Side-chain replacements in a nanobody designed against PaaD

The target is the phenylacetic acid degradation protein PaaD from Micromonosporaceae.

Target sequence: MTAVVDPTCEALGIELEQVGAGRARLRMPATAQMANLHGTVHGGYLFLLADAAFAYACNSQGALAVAHSAQISFLRAAAVGDQLVAEAVQVERHGRSGVYDVTVTRHTGEVIAVFRGNTIFFATSS

Starting nanobody, numbered sequentially along the chain: QVQLQESGGGTVQPGGSLKLSCSAAPEYGYIINGMGWFRQAPGQEREFVAGIRWSRGRTYYADSVKGRFTISRDNAMNAVYLQMNSVKAEDTAVYYCAAEAIKIVGEWGPPEKYWGQGTQVTVSS

The predicted pose of the binder on its target:
């Protein structure tokens, strides 16, 4: 078991700001390597950040979860130099199903994207 | 909990070099965000020396050591190193390894700081 974030999060500069109780807050700097042909952050990087926050949130309560489906809405462009924050919160968990919302904001407070992820939880040894 | 073990301390002449090492042994469910070095001379407060973030490897140095000390890490071994060059008498202190780590299972919580036991560096002729 490695004691660091996964290699993707490490490479992208993603850091864990707070985690637990079905919630996670992550920070990612927007770098030049993330820019599309129009000079803005590729939506795939925003999805990846939100998905990472979703994963930490759904796995923060002891049960192993895997993603079933997810969707993102892109609301504003993010620019190189932005400090992007993704905060995931559990909306509902019922039986083996979970629903999580992630809001991606830049450091100045504007909402960049909103994401909803749906999980399936495996049985635990609890 | 994250256990930290320093090594490499000792006596070195002024102008000489010494390399400190620190390995981390986090318990299951802890993620390290960064590691660094602090030092404390007798009668003084513990002061920051150098730090490195795990993501992208960004380094930070106290003004008093810039250009003389270099922090680096070994991802495979959960370890950080402090290369001390051109040492001065003022560098004499107990050097402490520190790690910032977050527990990813349990209650909603921020990263916390963990400390090693310290290793003595003495600069003398």

All structures and binding outcomes described here are computational predictions, not measurements.

1. I31V/R53Y/W108T versus the starting design: much weaker predicted binding. In the starting binder, CDR1 Ile31 packs against target Val4, Val5 and Leu16, CDR2 Arg53 forms a salt bridge with target Glu15, and CDR3 Trp108 covers target Gln18, Val19, Gly20, Arg23 and Ala24. The variant has no reliable pose. Losing both a charge pair and a broad aromatic surface is a plausible cause.

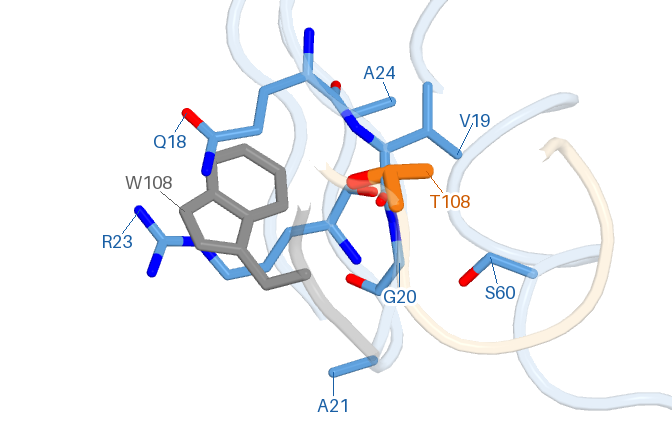
W108T, laid onto the earlier pose near target Gln18 to Ala21, Arg23 and Ala24, with the old side chain gray, the new one orange and target residues blue. The close-ups each come from a single predicted structure, whose polar contacts are dashed; only those that persist from model to model count as bonds in the text.

2. The Y28I/I32L/K103V/E107D variant's predicted affinity is far lower than that of the starting design. In CDR1, Tyr28 originally rests on target Met1, and Ile32 makes a backbone hydrogen bond with target Ala3. CDR3 Lys103 and Glu107 only graze the region around target Val19. The variant cannot be placed with confidence, and these modest contacts do not explain why.

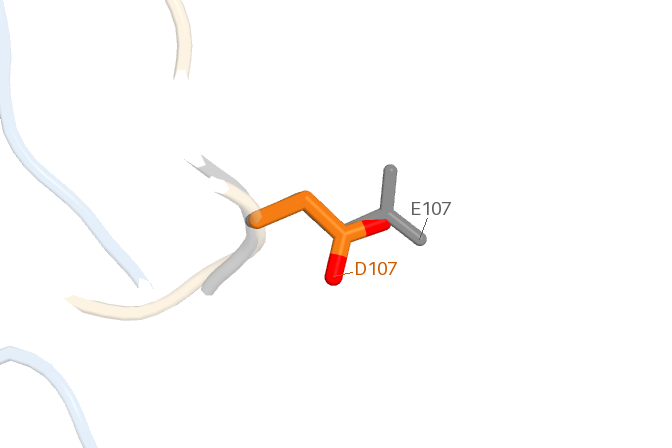
E107D, with no target residue close enough to be drawn.

3. The binder receives Y28R/P110A/K113E, and the predicted outcome is a steep decline. CDR1 Tyr28 originally contacts target Met1, while in CDR3 Pro110 brushes target Glu17 and Gln18 and Lys113 has no persistent partner. No dependable pose emerges. Removing a proline might loosen the loop, and reversing a charge might disturb it, but the contacts establish neither.

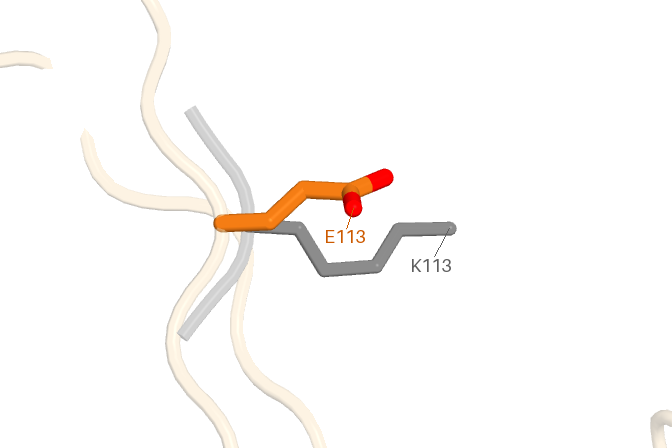
K113E, laid onto the earlier pose, with no target residue near enough to show.

4. With I31V/I32L/I102V/G109T in place, the binder is predicted to roughly match the starting design, which is retained. In CDR1, Val31 keeps the packing of isoleucine and Leu32 keeps the backbone bond to target Ala3. In CDR3, the shorter Val102 holds target Leu16 and Val19 but loses Gln18. Thr109 trades a backbone bond with target Val19 for one to Gln18, which binder Trp108 also gains, while binder Arg56 loses its bond to target Glu10. Small aliphatic changes appear tolerable in this combination.

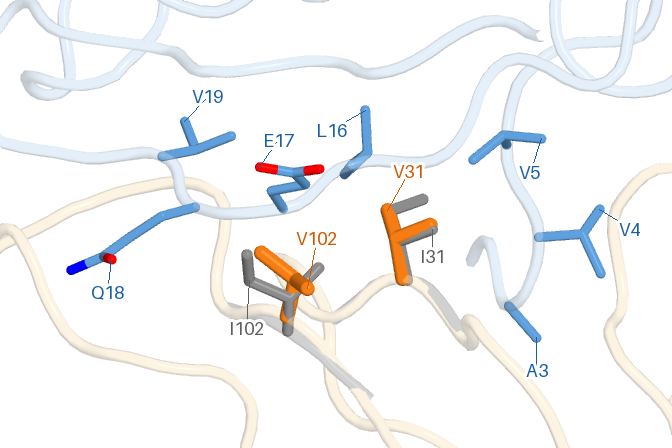
I102V and I31V, with target Ala3 to Val5 and Leu16 to Val19.

5. Y28P/V105G/E107Y/W108Y versus the starting design: much weaker modelled binding. The replacements affect the CDR1 contact with target Met1, the packing of CDR3 Val105 on target Ser60, the peripheral Glu107 and the broad Trp108 contact. No credible complex results. Glycine removes a side chain and adds flexibility, while tyrosine offers less surface than tryptophan, so CDR3 may lose both shape and packing.

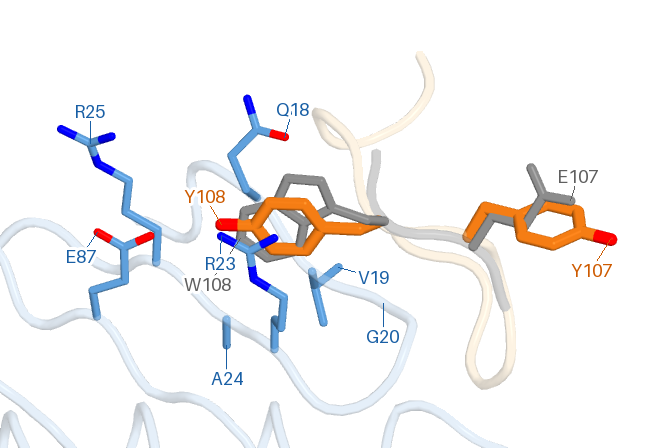
W108Y and E107Y, with target Gln18 to Gly20, Arg23 to Arg25 and Glu87.

6. The computed affinity of the W54Y/W108I/P110H/P111W variant falls far below that of the starting design. CDR2 Trp54 originally packs on target Val4, and the CDR3 prolines following Trp108 lightly touch target Leu16 to Gln18. The variant's pose is uncertain. Isoleucine cannot reproduce the flat face of Trp108, and replacing both prolines could alter the loop that presents it.

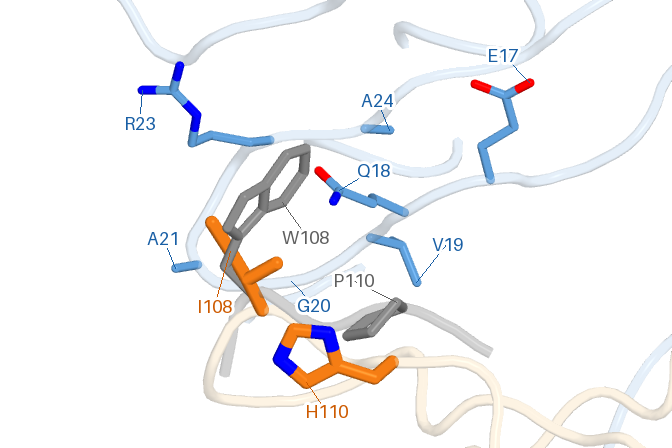
W108I and P110H, with target Glu17 to Ala21, Arg23 and Ala24.

7. The replacements N33Q/R56F/V105T are made, and the predicted outcome is an improvement. CDR1 Gln33 preserves asparagine's hydrogen bond to the backbone of target Leu16 and, being longer, adds packing on Glu15 and Leu16. CDR2 Phe56 gives up arginine's backbone bond with target Glu10 but spreads from Gly13 onto Leu12, Pro29 and Thr31, a largely nonpolar patch suited to an aromatic ring. CDR3 Thr105 still packs on target Ser60. Binder Trp54 shifts from target Val4 to Glu10, and binder Ile31 loses target Val5. The added packing probably explains the gain, though no replacement is isolated. This variant becomes the best design so far.

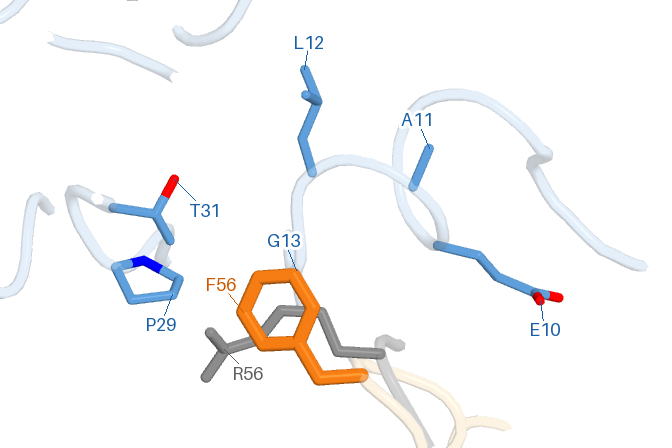
R56F, with target Glu10 to Gly13, Pro29 and Thr31.

8. Carrying Y30F/Q33L/I104F/T105N, the binder is predicted to underperform the best design so far by a wide margin. CDR1 Phe30 remains marginal, and Leu33, lacking an amide, loses the hydrogen bond to target Leu16 and the packing on Glu15. In CDR3, Phe104 leaves target Tyr56 for Met1, Val19 and Asn59, while Asn105 hardly reaches Ser60. Binder Gly106 also loses its backbone bond with target Ser60, and binder Trp108 its contact with Gly20. New contacts with target Ala3 and Val4 apparently do not compensate.

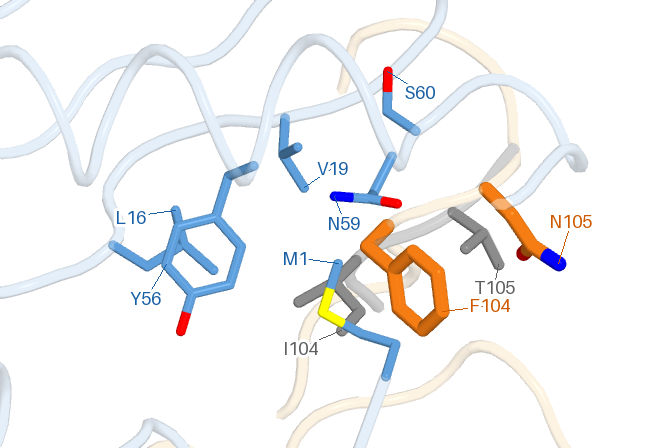
I104F and T105N, with target Met1, Val19, Tyr56, Asn59 and Ser60.

9. P26W/F56V/G106Y/P110G versus the best design so far: far weaker predicted binding. Binder Pro26 and Pro110 lie at the margins, whereas CDR2 Phe56 covers the target Leu12 patch and CDR3 Gly106 makes backbone hydrogen bonds with target Ala21 and Ser60. The variant finds no convincing pose. Valine is probably too short for the patch, and tyrosine may crowd a close backbone approach.

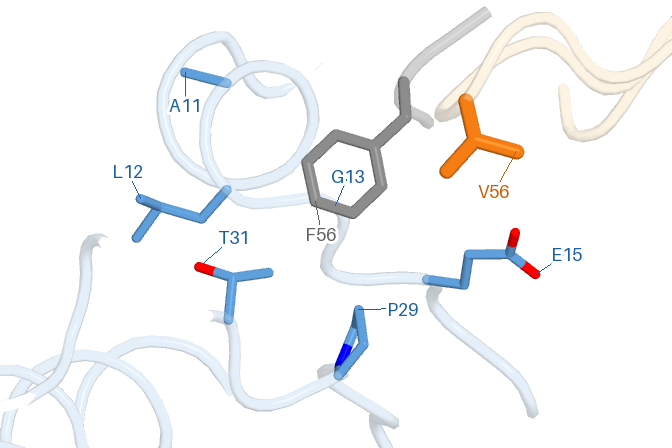
F56V, with target Ala11 to Gly13, Glu15, Pro29 and Thr31.

10. The Y28R/G29N/K103S/T105V variant's predicted affinity is higher than that of the best design so far. In CDR1, Arg28 packs on target Met1, where tyrosine no longer held a steady contact, and Asn29 begins to graze target Val4. In CDR3, Ser103 is as peripheral as lysine, and the restored Val105 packs on target Ser60 as threonine did. These small differences do not clearly account for the gain. Y28R also appears in variant 3, so it does not ensure improvement. All four replacements are carried forward.

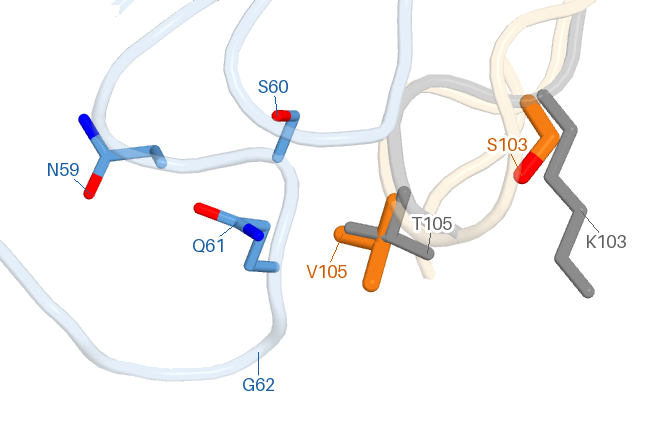
T105V and K103S, with target Asn59 to Gly62.

11. The binder is altered by E27V/I104Y/G109N, and the computed outcome is a sharp decline. CDR1 Val27 gains only a faint contact with target Met1, and binder Ile31 loses target Val4. In CDR3, Asn109 keeps the backbone bond with target Val19, and Trp108 gains hydrogen bonds to target Gln18. Tyr104, however, leaves target Tyr56 for Val19. Phe104 also abandons that partner in variant 8, suggesting that an aromatic ring fits poorly in place of this isoleucine.

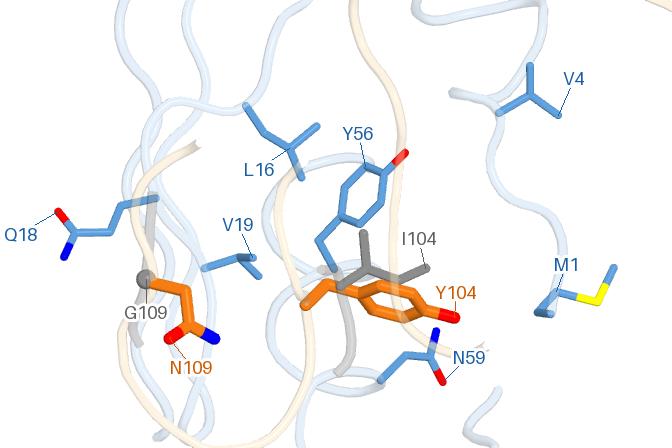
I104Y and G109N, with target Leu16, Gln18, Val19, Tyr56 and Asn59.

12. With S103R/V105G/E107Y/W108Y in place, the binder is expected to fall well short of the best design so far. All four lie in CDR3, where Ser103 and Glu107 are peripheral, Val105 packs on target Ser60, and Trp108 now extends to target Arg25. No trustworthy pose is obtained. The last three replacements also occur in variant 5, which points to that combination without singling out a member.

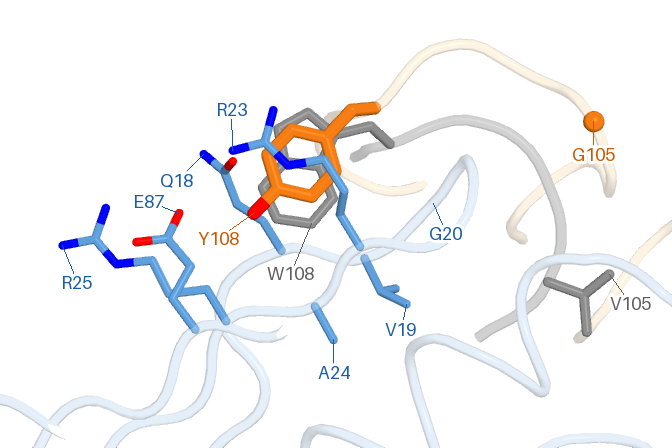
W108Y and V105G, with target Gln18 to Gly20, Arg23 to Arg25 and Glu87.

13. R28P/Q33L/W108Y versus the best design so far: much weaker predicted binding. In CDR1, Pro28 loses target Met1, and Leu33 again touches target Leu16 without the hydrogen bond or the Glu15 contact. CDR3 Tyr108 keeps most of tryptophan's footprint but misses target Arg25. In CDR2, Trp54 loses target Glu10, and Phe56 exchanges target Thr31 for Ala11. The losses span all three loops and may be cumulative.

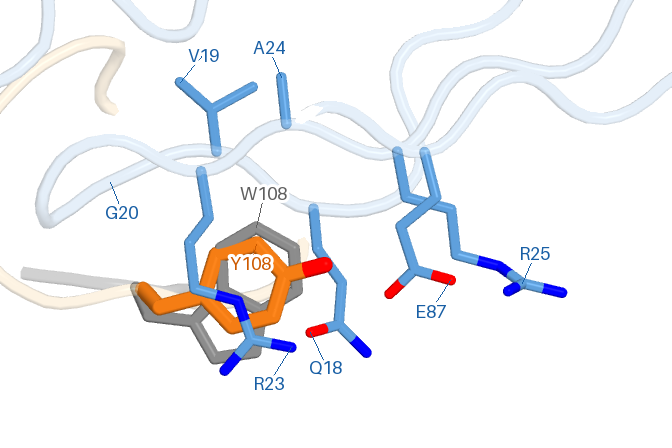
W108Y, with target Gln18 to Gly20, Arg23 to Arg25 and Glu87.

14. The modelled affinity of the P26F/Y30M/G106N/W108H variant is far lower than that of the best design so far. Beforehand, CDR1 Pro26 packs on target Ala3 and Tyr30 skims target Val4, while CDR3 Gly106 and Trp108 lie against the target around Gly20 and Ala21. The variant cannot be positioned reliably. Asparagine may obstruct the glycine's close approach, and histidine is smaller and more polar than tryptophan.

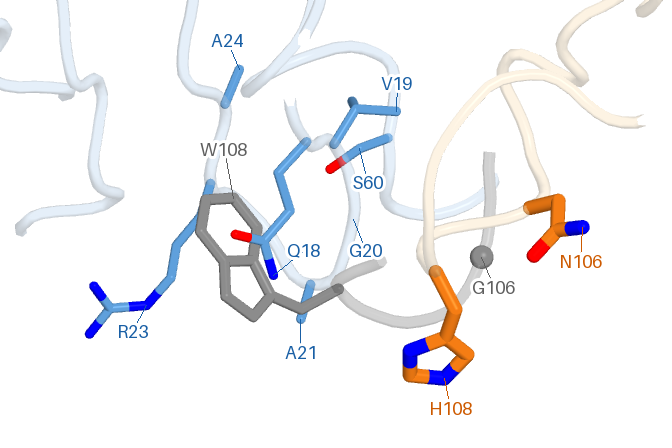
W108H and G106N, with target Gln18 to Ala21, Arg23, Ala24 and Ser60.

15. Q33F/F56L/I102V is introduced, and the predicted outcome is a large decline. CDR1 Phe33 touches target Leu16 but cannot hydrogen-bond through its side chain. CDR2 Leu56 leaves the target Leu12 patch for Glu10 and Ala11, binder Ser55 moves toward target Val5 and Pro7, and binder Arg53 loses its salt bridge with target Glu15. CDR3 Val102 retains only target Val19. Because I102V is tolerated in variant 4, the other replacements, with the accompanying CDR2 shift, are the likelier cause.

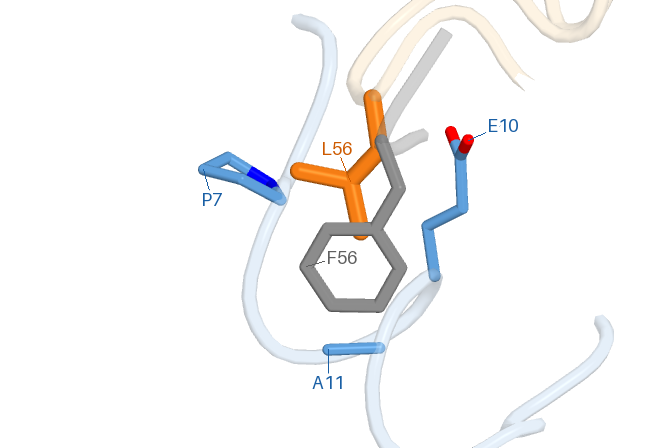
F56L, with the old binder laid onto the new pose beside target Pro7, Glu10 and Ala11.

16. Bearing R28S/Q33K/W108F, the binder is predicted to trail far behind the best design so far. In CDR1, Ser28 only brushes target Met1 and Val4, and Lys33 gains a salt bridge with target Glu15 but loses its hold on Leu16. CDR3 Phe108, like tyrosine, misses target Arg25. Binder Ser55 no longer packs on target Glu15, nor binder Phe56 on target Thr31. The new charge pair seemingly cannot offset these losses.

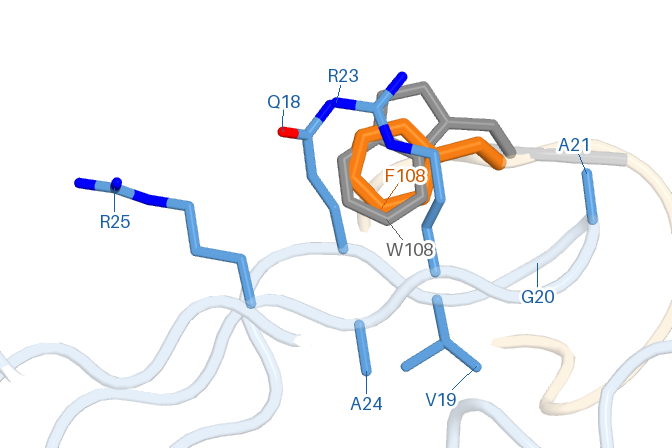
W108F, with target Gln18 to Ala21 and Arg23 to Arg25.

17. N29Y/I31V/S55R/I102L versus the best design so far: much weaker computed binding. Before replacement, CDR1 Asn29 is peripheral, Ile31 packs on target Val4 and Tyr56, and CDR3 Ile102 packs on target Leu16, Gln18 and Val19. CDR2 Ser55 sits against target Gly13 and hydrogen-bonds to Glu15. No well-defined pose results. Arginine may be too bulky for serine's place despite the nearby acid, although the other replacements could contribute.

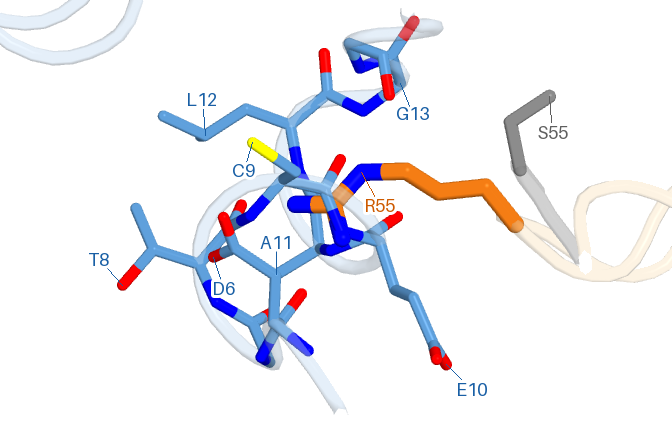
S55R, laid onto the earlier pose beside target Asp6 to Ile14.

The best design overall is variant 10, which differs from the start by Y28R/G29N/N33Q/R56F/K103S. It is predicted to bind much more strongly than the starting design, with a confidently modelled interface.

Final sequence: QVQLQESGGGTVQPGGSLKLSCSAAPERNYIIQGMGWFRQAPGQEREFVAGIRWSFGRTYYADSVKGRFTISRDNAMNAVYLQMNSVKAEDTAVYYCAAEAISIVGEWGPPEKYWGQGTQVTVSS

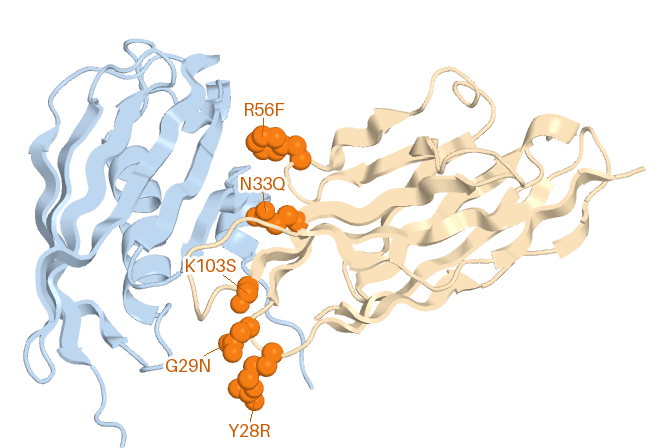
The final complex, with the target pale blue, the binder pale orange and side chains that differ from the start as orange spheres.

Because replacements always come in groups, the preferences at individual positions are inferences. Along the target strand from Glu15 to Gly20, the predictions favor a mixture of hydrogen bonding and packing. Binder Gln33 supplies an amide for the Leu16 backbone, Arg53 and the small Ser55 engage Glu15, and an aliphatic residue at 102 packs on Leu16 and Val19. Binder Trp108 spans this strand and the neighboring Arg23 to Arg25, and every variant with a smaller residue there fares much worse.

Elsewhere, the predictions favor binder Phe56 on the target Leu12, Gly13, Pro29 and Thr31 patch, Ile104 against target Tyr56, and valine or threonine at 105 against target Ser60. Binder Gly106 leaves room for backbone bonds to target Ala21 and Ser60. Framework Arg73 pairs with target Glu10, while binder Pro26, Arg28 and Ile31 cover the target's N-terminus.

The predictions argue against shrinking binder Trp108 or Phe56, removing the amide at 33, placing an aromatic ring at 104, or adding bulk at 55 or 106.